# Shaping a minibinder against an SRPBCC family protein

The target is an SRPBCC family protein from Gammaproteobacteria.

Target sequence: MIELAKVSTTISAPVAVVFDYVTNMENYGDWFPGVVAIRSDNDLPHATVGKTYLETLQLPGGEYELSIEVIQSEAKGLFLTQGDLEGVLPQMTMRFSEEQEGTCTFDLQYHSRNTTLSEESEIIIALRKDLAERASTALVNLKNTF

Starting binder: SEEEREKKLIKLFLKKFKKLIKYYKEKGDSKLSLDEIIEKIKEELKDEFKDEEEFYKVVAEVLSAFF

Predicted structure:
């Protein structure tokens, strides 16, 4: 796997509150830039392994859809999803910890699962730059939610 | 405007990207990597982009939207 972005912030809210909010992926568009809509695809509860969502993206030239699946979910510690974009194979990882009572240290990390990509490729260099900016903005928005 | 130009270039790239991904997926061919697909699009659209820097900026903006 190739790491594309890793950002971190401290949120003035308990880990359980932050975990419940972000692991409901229907909230994703409220804090991550560029997500127009995301809805549950199957009937599993949020934060459940195997839960699927459909994300709708509005891009020049049309509307696009991405399927997202919860792969790992450990209450108050870890939440990991994977997207089905061919050629990129996106992965998102959220990590939660409490270093001080009533606060949440939140880590947001993105990878590509495509093992054929080189870290020196122009695609990866440019993607890391753009995604780091989006992810940094996302954490500002998320912090301001609480 | 620069913003309108960028939107035009994103639209052109996405049209080619979607078509090529669909083609290779239907063919059942995993031989063509992401790098090869992007290079094919770059060659097909070479007259539309100012240079490689502009091209890879557009690629990155498109792909990052899927995270």
């Amino acid at each position: 796997m190739i790491e594309l972005a890793k950002v971190s912030t401290t949120i003035s809210a308990p880990v359980a509150v932050v975990f419940d909010y972000v692991t409901n992926m229907e909230n994703y568009g409220d804090w991550f830039p560029g997500v127009v809509a995301i809805r549950s695809d199957n009937d599993l509860p949020h934060a459940t392994v195997g839960k699927t969502y459909l994300e709708t993206l509005q891009l020049p030239g049309g509307e696009y859809e991405l399927s997202i699946e919860v792969i790992q979910s450990e209450a108050k510690g870890l939440f990991l999803t994977q997207g089905d974009l061919e050629g990129v194979l996106p992965q998102m990882t959220m990590r939660f910890s409490e270093e001080q009572e009533g606060t949440c240290t939140f880590d947001l990390q993105y990878h590509s699962r495509n093992t054929t990509l080189s870290e020196e490729s122009e695609i990866i260099i440019a993607l890391r730059k753009d995604l780091a900016e989006r992810a940094s903005t996302a954490l500002v928005n998320l912090k301001n939610t609480f | 405007s620069e913003e309108e130009r960028e939107k035009k270039l994103i639209k052109l790239f996405l049209k080619k990207f979607k078509k090529l991904i669909k083609y290779y997926k239907e063919k059942g061919d995993s031989k063509l990597s992401l790098d090869e697909i992007i290079e094919k699009i770059k060659e097909e659209l070479k007259d539309e982009f100012k240079d490689e820097e502009e091209f890879y900026k557009v690629v990155a903006e498109v792909l990052s939207a899927f995270f």

All structures and all effects of mutations described here are inferred from computer predictions rather than measured.

## Helix 1 at the target's P60 loop

What does I10K do in the binder's first helix? It is predicted to be advantageous, and this design becomes the current lead. Lysine rests against target P60 as isoleucine did, perhaps using its hydrocarbon stem while its charge stays in water. Elsewhere, binder V59 and L63 replace I38 against target I123, so the benefit may not be local.

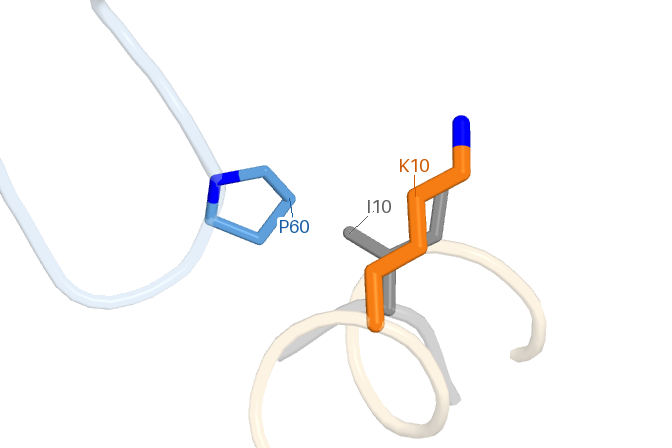
I10K beside target P60, with the old side chain gray, the new one orange and target residues blue. In every panel, a dashed line is a polar contact in that particular model; the description keeps to bonds found in a majority of the models.

## Helix 3 and contacts from the other helices

How do L14I, D35V and S64M fare, one in each helix? They come out far behind in the prediction, with no reliable placement of the binder. Before, L14 met target L59 and Y64, D35 hydrogen-bonded to target S121, and S64 to target D130 and R134. Valine and methionine cannot replace those polar side chains, though the trial singles out no mutation.

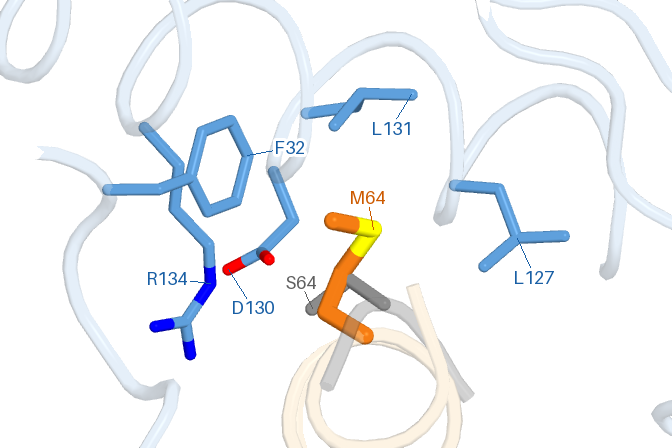
S64M with target F32, L127, D130, L131 and R134.

What about K11L, D35G and F66M, again one per helix? The set is predicted to be damaging. Position 11 moves from target P60 and G61 to L59 and Y64, and glycine gives up the bond to target S121. Methionine reaches target L57, L66 and L85, but misses L59 and Y64, which the broader ring covered.

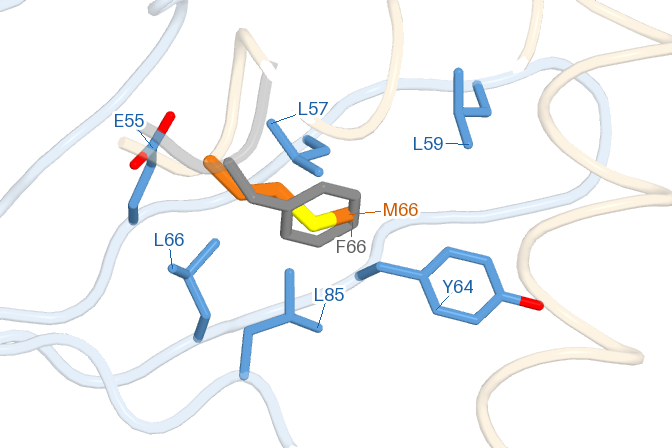
F66M among target E55, L57, L59, Y64, L66 and L85.

Does A65S in helix 3 matter? It is predicted to be tolerated, and the current lead stays unchanged. Both small side chains only graze target E55, L57, L59 and R134, so the hydroxyl probably has little to gain or disturb.

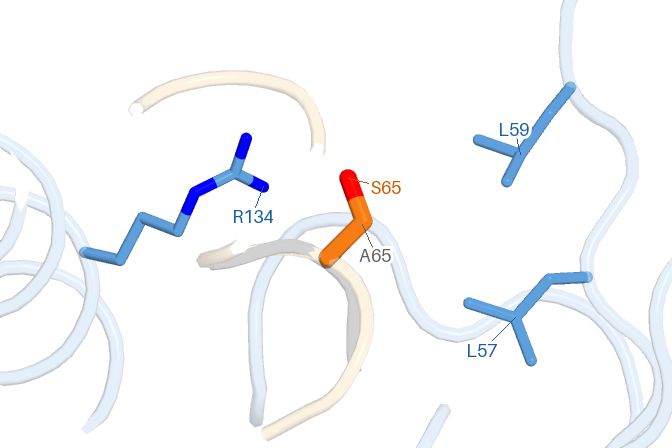
A65S near target L57, L59 and R134.

## Around target G87 and Y64, and the binder's tip

What follows from L34A in helix 2? The variant comes out behind in the prediction. Leucine spans target G87 and L117, whereas alanine reaches only G87. Binder D35 now touches target L117, but is presumably a poor substitute for a hydrophobic partner.

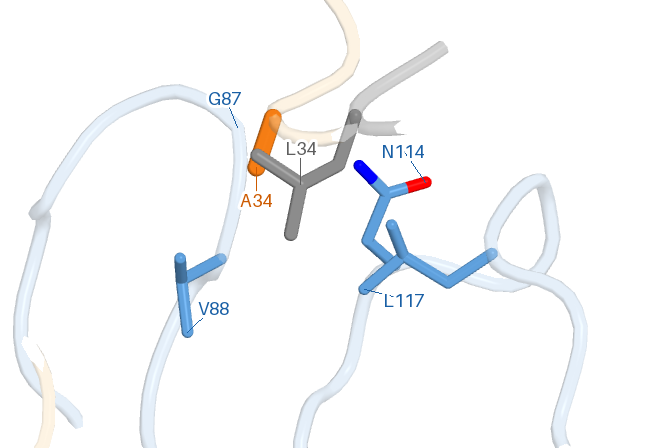
L34A with target G87, V88, N114 and L117.

How does the binder respond to K18T, L34I and E61M, spread over its three helices? Together they are predicted to be damaging. Position 18 sits closer against target Y64, isoleucine keeps leucine's partners, and methionine removes a negative charge beside target D130. However, binder K7, K10 and K11 lose contacts with the target's P60–G61 loop, which may outweigh those changes.

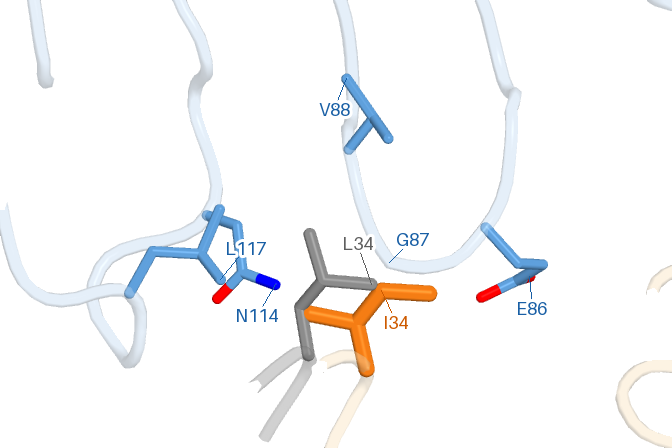
L34I with target E86, G87, V88, N114 and L117.

And K18L alone, in helix 1? It falls behind the current lead in the prediction. Leucine leans on target Y64, which lysine only brushed. The contacts do not explain the setback, though a charged side chain may suit this edge better.

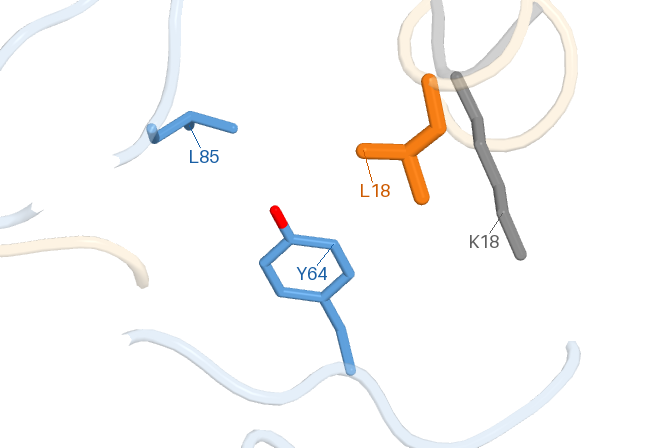
K18L beside target Y64 and L85.

What happens with K11L in helix 1, A60Q in helix 3 and F67Y at the tip? They are predicted to be severely damaging, and the modelled complex becomes uncertain. A60 lay against target A126 and L127, while F67 nestled among target L4, V88, P90, Y110 and L131. Added bulk and polarity could upset either largely hydrophobic site, but the effects cannot be separated.

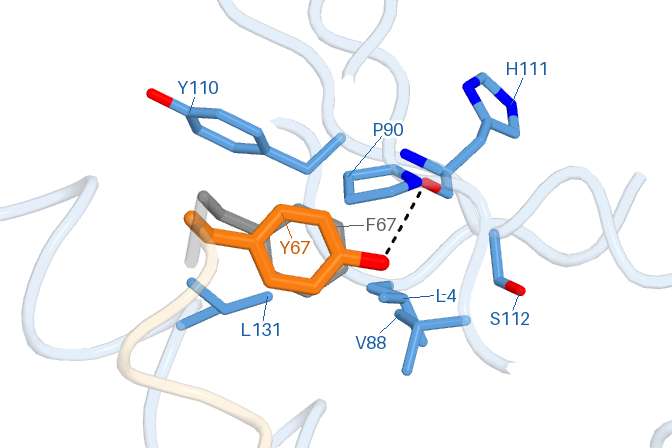
F67Y among target L4, V88, P90, Y110, H111, S112 and L131.

Where does I21N, in helix 1, leave the design? It comes out behind in the prediction. Asparagine keeps the contact with target E86 and adds a hydrogen bond to its backbone. That bond may not repay the cost of taking an amide out of water, and asparagine is also a poorer helix former.

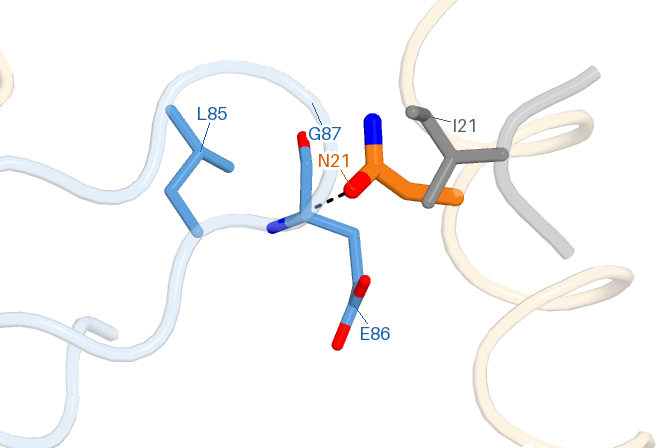
I21N beside target L85, E86 and G87.

What if L14M, D35S and F66M are combined across the helices? The prediction puts them far behind. Position 14 keeps target L59 and Y64, but serine loses the bond to target S121, and position 66 loses target L59. Binder E52 also approaches the like-charged target E122. Both trials that alter D35 and F66 together fare poorly, without showing which matters more.

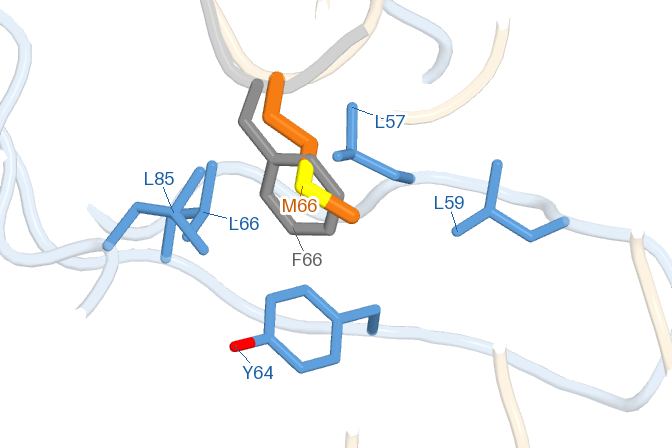
F66M with target L57, L59, Y64, L66 and L85.

## The target's L57–L66 strands

What is the effect of K11G in helix 1? It is predicted to be advantageous and joins I10K in the current lead. Lysine lay against target P60 and G61, while glycine only skims L59 and P60. Binder K10 shifts from target P60 to L59, and binder L63 and F67 regain target V88 and L127, respectively. Removing the side chain may let the binder settle better, despite losing the bond from S64 to target R134.

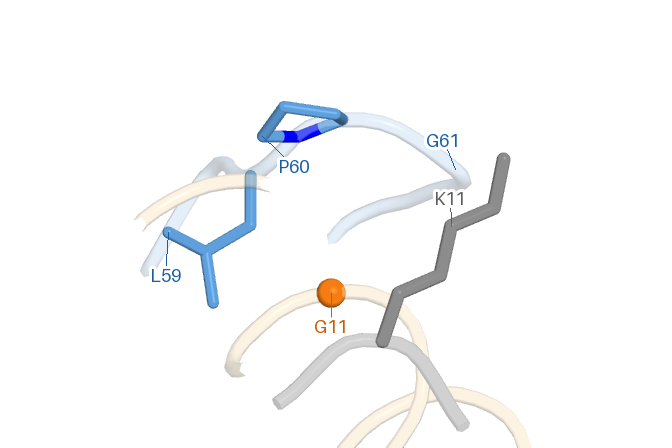
K11G beside target L59, P60 and G61.

How does K18Q compare, further along that helix? It comes out level in the prediction and is not kept. In the current lead, K18 touches target Y64 and hydrogen-bonds to the backbone of target E63. Glutamine retains only Y64, suggesting that a long polar side chain suffices without that bond.

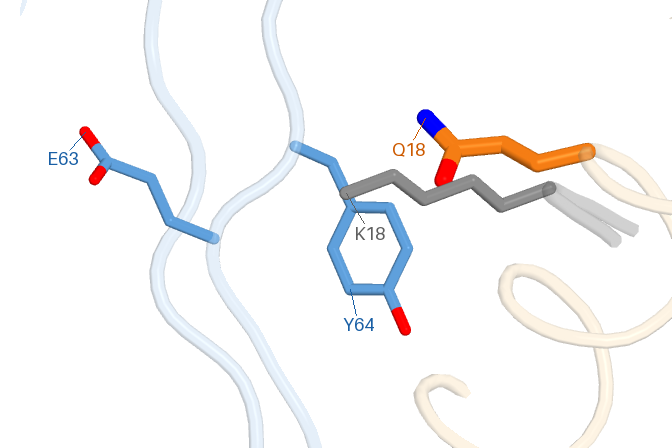
K18Q with target E63 and Y64.

What comes of F66H at the end of helix 3? This mutation is predicted to be damaging. Histidine holds target L57 and L66 but lets go of Y64 and L85. Its smaller, more polar ring seems a poorer match for this hydrophobic patch.

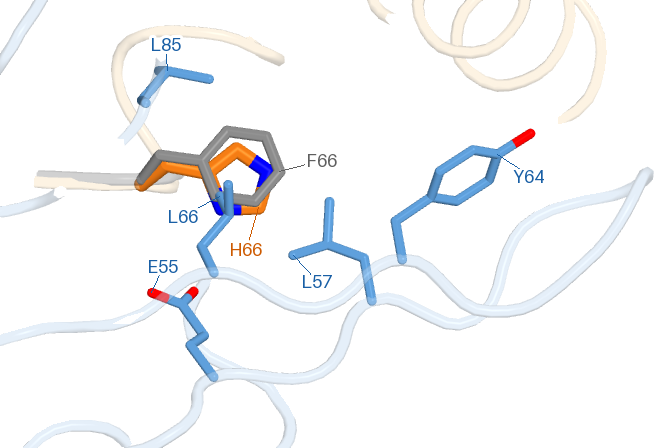
F66H among target E55, L57, Y64, L66 and L85.

## The target's T116–S121 loop and the binder's C-terminus

Does D35E in helix 2 change anything? It is predicted to be tolerated, without displacing the current lead. The longer acid trades a hydrogen bond with target S121 for one with the backbone of S118, while still touching S121, apparently an even exchange.

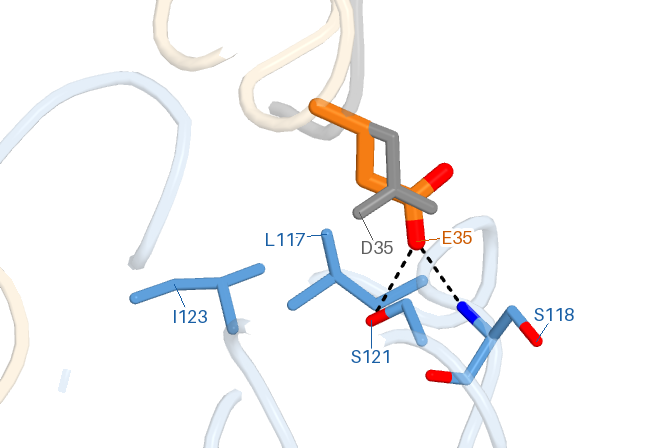
D35E with target L117, S118, S121 and I123.

What do S33Y, in the loop before helix 2, and the C-terminal pair A65S and F67M do together? They come out ahead in the prediction, and all three enter the current lead. Tyrosine lies against target T116, which serine hardly reached, and binder K31 and L32 gain contacts with target T116 and E86, respectively. Flexible methionine keeps phenylalanine's partners except target L127, while position 65 stays peripheral. A65S alone was neutral earlier, which points to the other mutations without separating them.

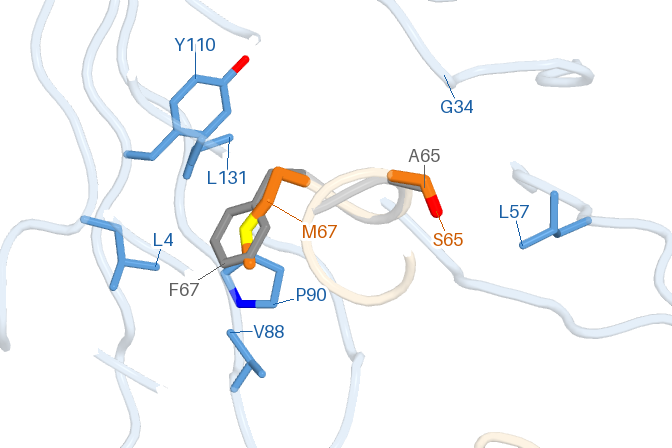
F67M and A65S with target L4, G34, L57, V88, P90, Y110 and L131.

## The contact faces of the helices

What does L14I do by itself in helix 1? The prediction has it level with the current lead, so leucine stays. Either side chain touches target Y64, suggesting that this hydrophobic contact accepts different branching.

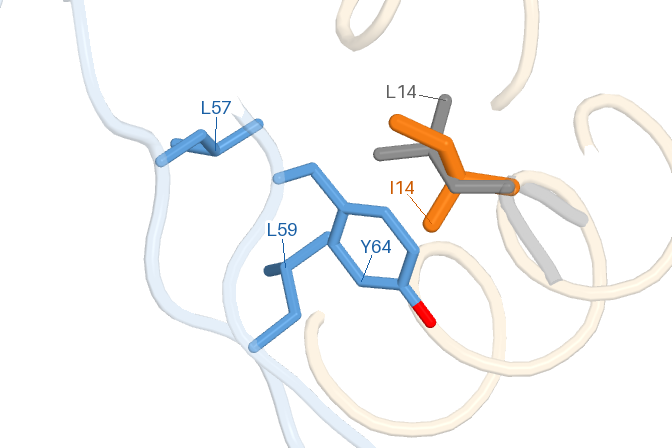
L14I near target L57, L59 and Y64.

How do L14P and F17P in helix 1 fare with I38W in helix 2? They are predicted to be highly damaging, and no dependable binding arrangement emerges. L14 had touched target Y64, F17 had grazed target L85 and E86, and I38 had met target I123. The prolines probably disrupt helix 1, and tryptophan may add crowding.

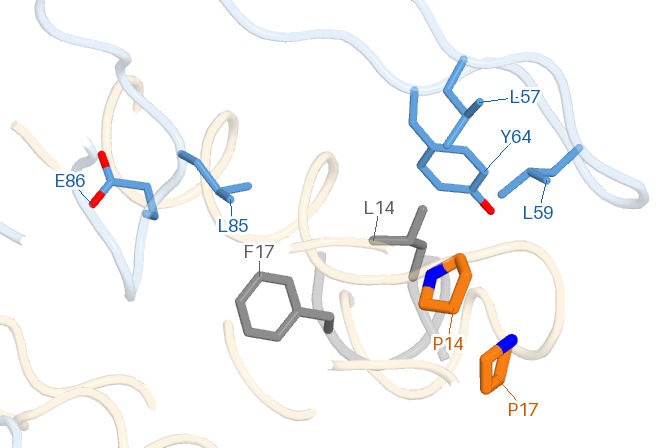
L14P and F17P laid onto the earlier design's pose, with target L57, L59, Y64, L85 and E86.

What about S64E in helix 3? It comes out behind in the prediction. Serine hydrogen-bonded to target D130 and touched R134. Glutamate forms a salt bridge with target R134 and bonds to the backbone of L131, but brings its charge close to D130. That repulsion, and binder M67 losing target V88, may outweigh the gains.

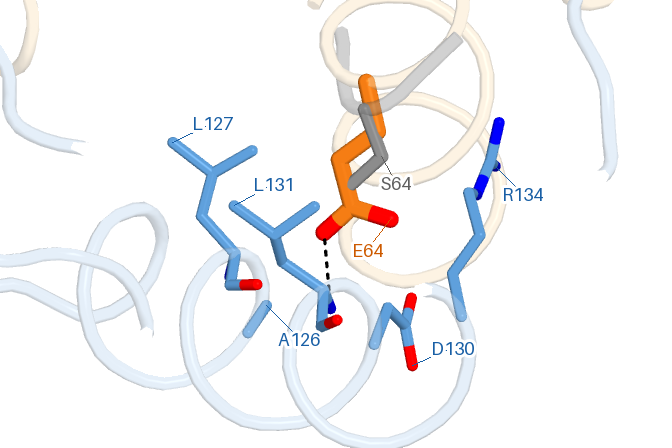
S64E with target A126, L127, D130, L131 and R134.

How does F17D affect helix 1's contribution? The mutation is predicted to be damaging. Where phenylalanine only brushed target L85 and E86, aspartate contacts both and hydrogen-bonds to the backbone of E86 and G87. However, binder Y33, L63 and F66 lose target T116, V88 and E55, respectively. Partly burying a charge may be costly, or the ring may have supported the binder's own fold.

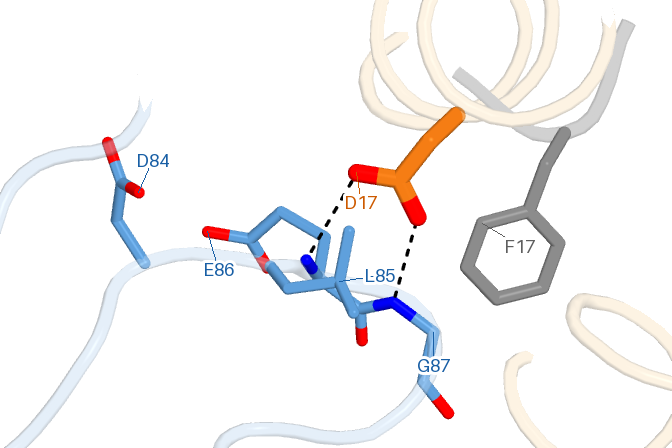
F17D with the old binder laid onto the new pose, beside target D84, L85, E86 and G87.

## The whole interface

The best design carries I10K, K11G, S33Y, A65S and F67M. It comes out far ahead of the start in the prediction, with a confidently modelled interface.

Final binder: SEEEREKKLKGLFLKKFKKLIKYYKEKGDSKLYLDEIIEKIKEELKDEFKDEEEFYKVVAEVLSSFM

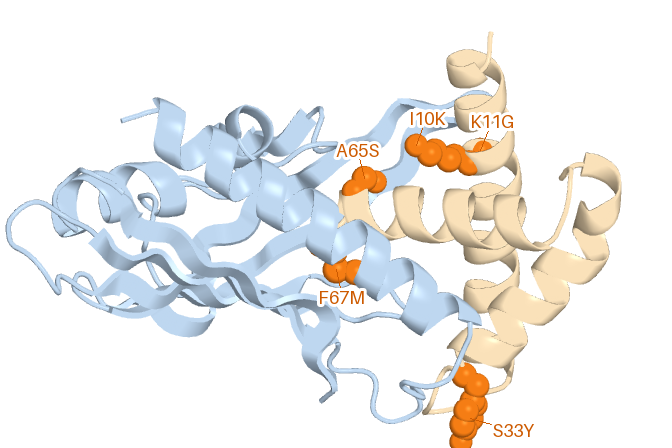
The final complex, with the target pale blue, the binder pale orange and side chains that differ from the start as orange spheres.

What does this target want from a binder? The predictions favor hydrophobic anchors at the binder's C-terminus: phenylalanine at 66 against target L57, Y64, L66 and L85, and methionine or phenylalanine at 67 among target L4, V88, P90, Y110 and L131. Along the target's E86–G87 and T116–L117 loops, they favor isoleucine at binder position 21, leucine at 34 and possibly tyrosine at 33.

Elsewhere on the binder, they favor lysine at 10, glycine at 11, leucine or isoleucine at 14, and lysine or glutamine at 18. Serine at 64, facing target D130, and either acid at 35, near target S121, supply hydrogen bonds.

The predictions argue against shrinking binder L34, placing leucine at 18 or glutamate at 64, and probably against prolines in helix 1. They also disfavor the polar replacements tried at 17, 21 and 66, even where these add hydrogen bonds.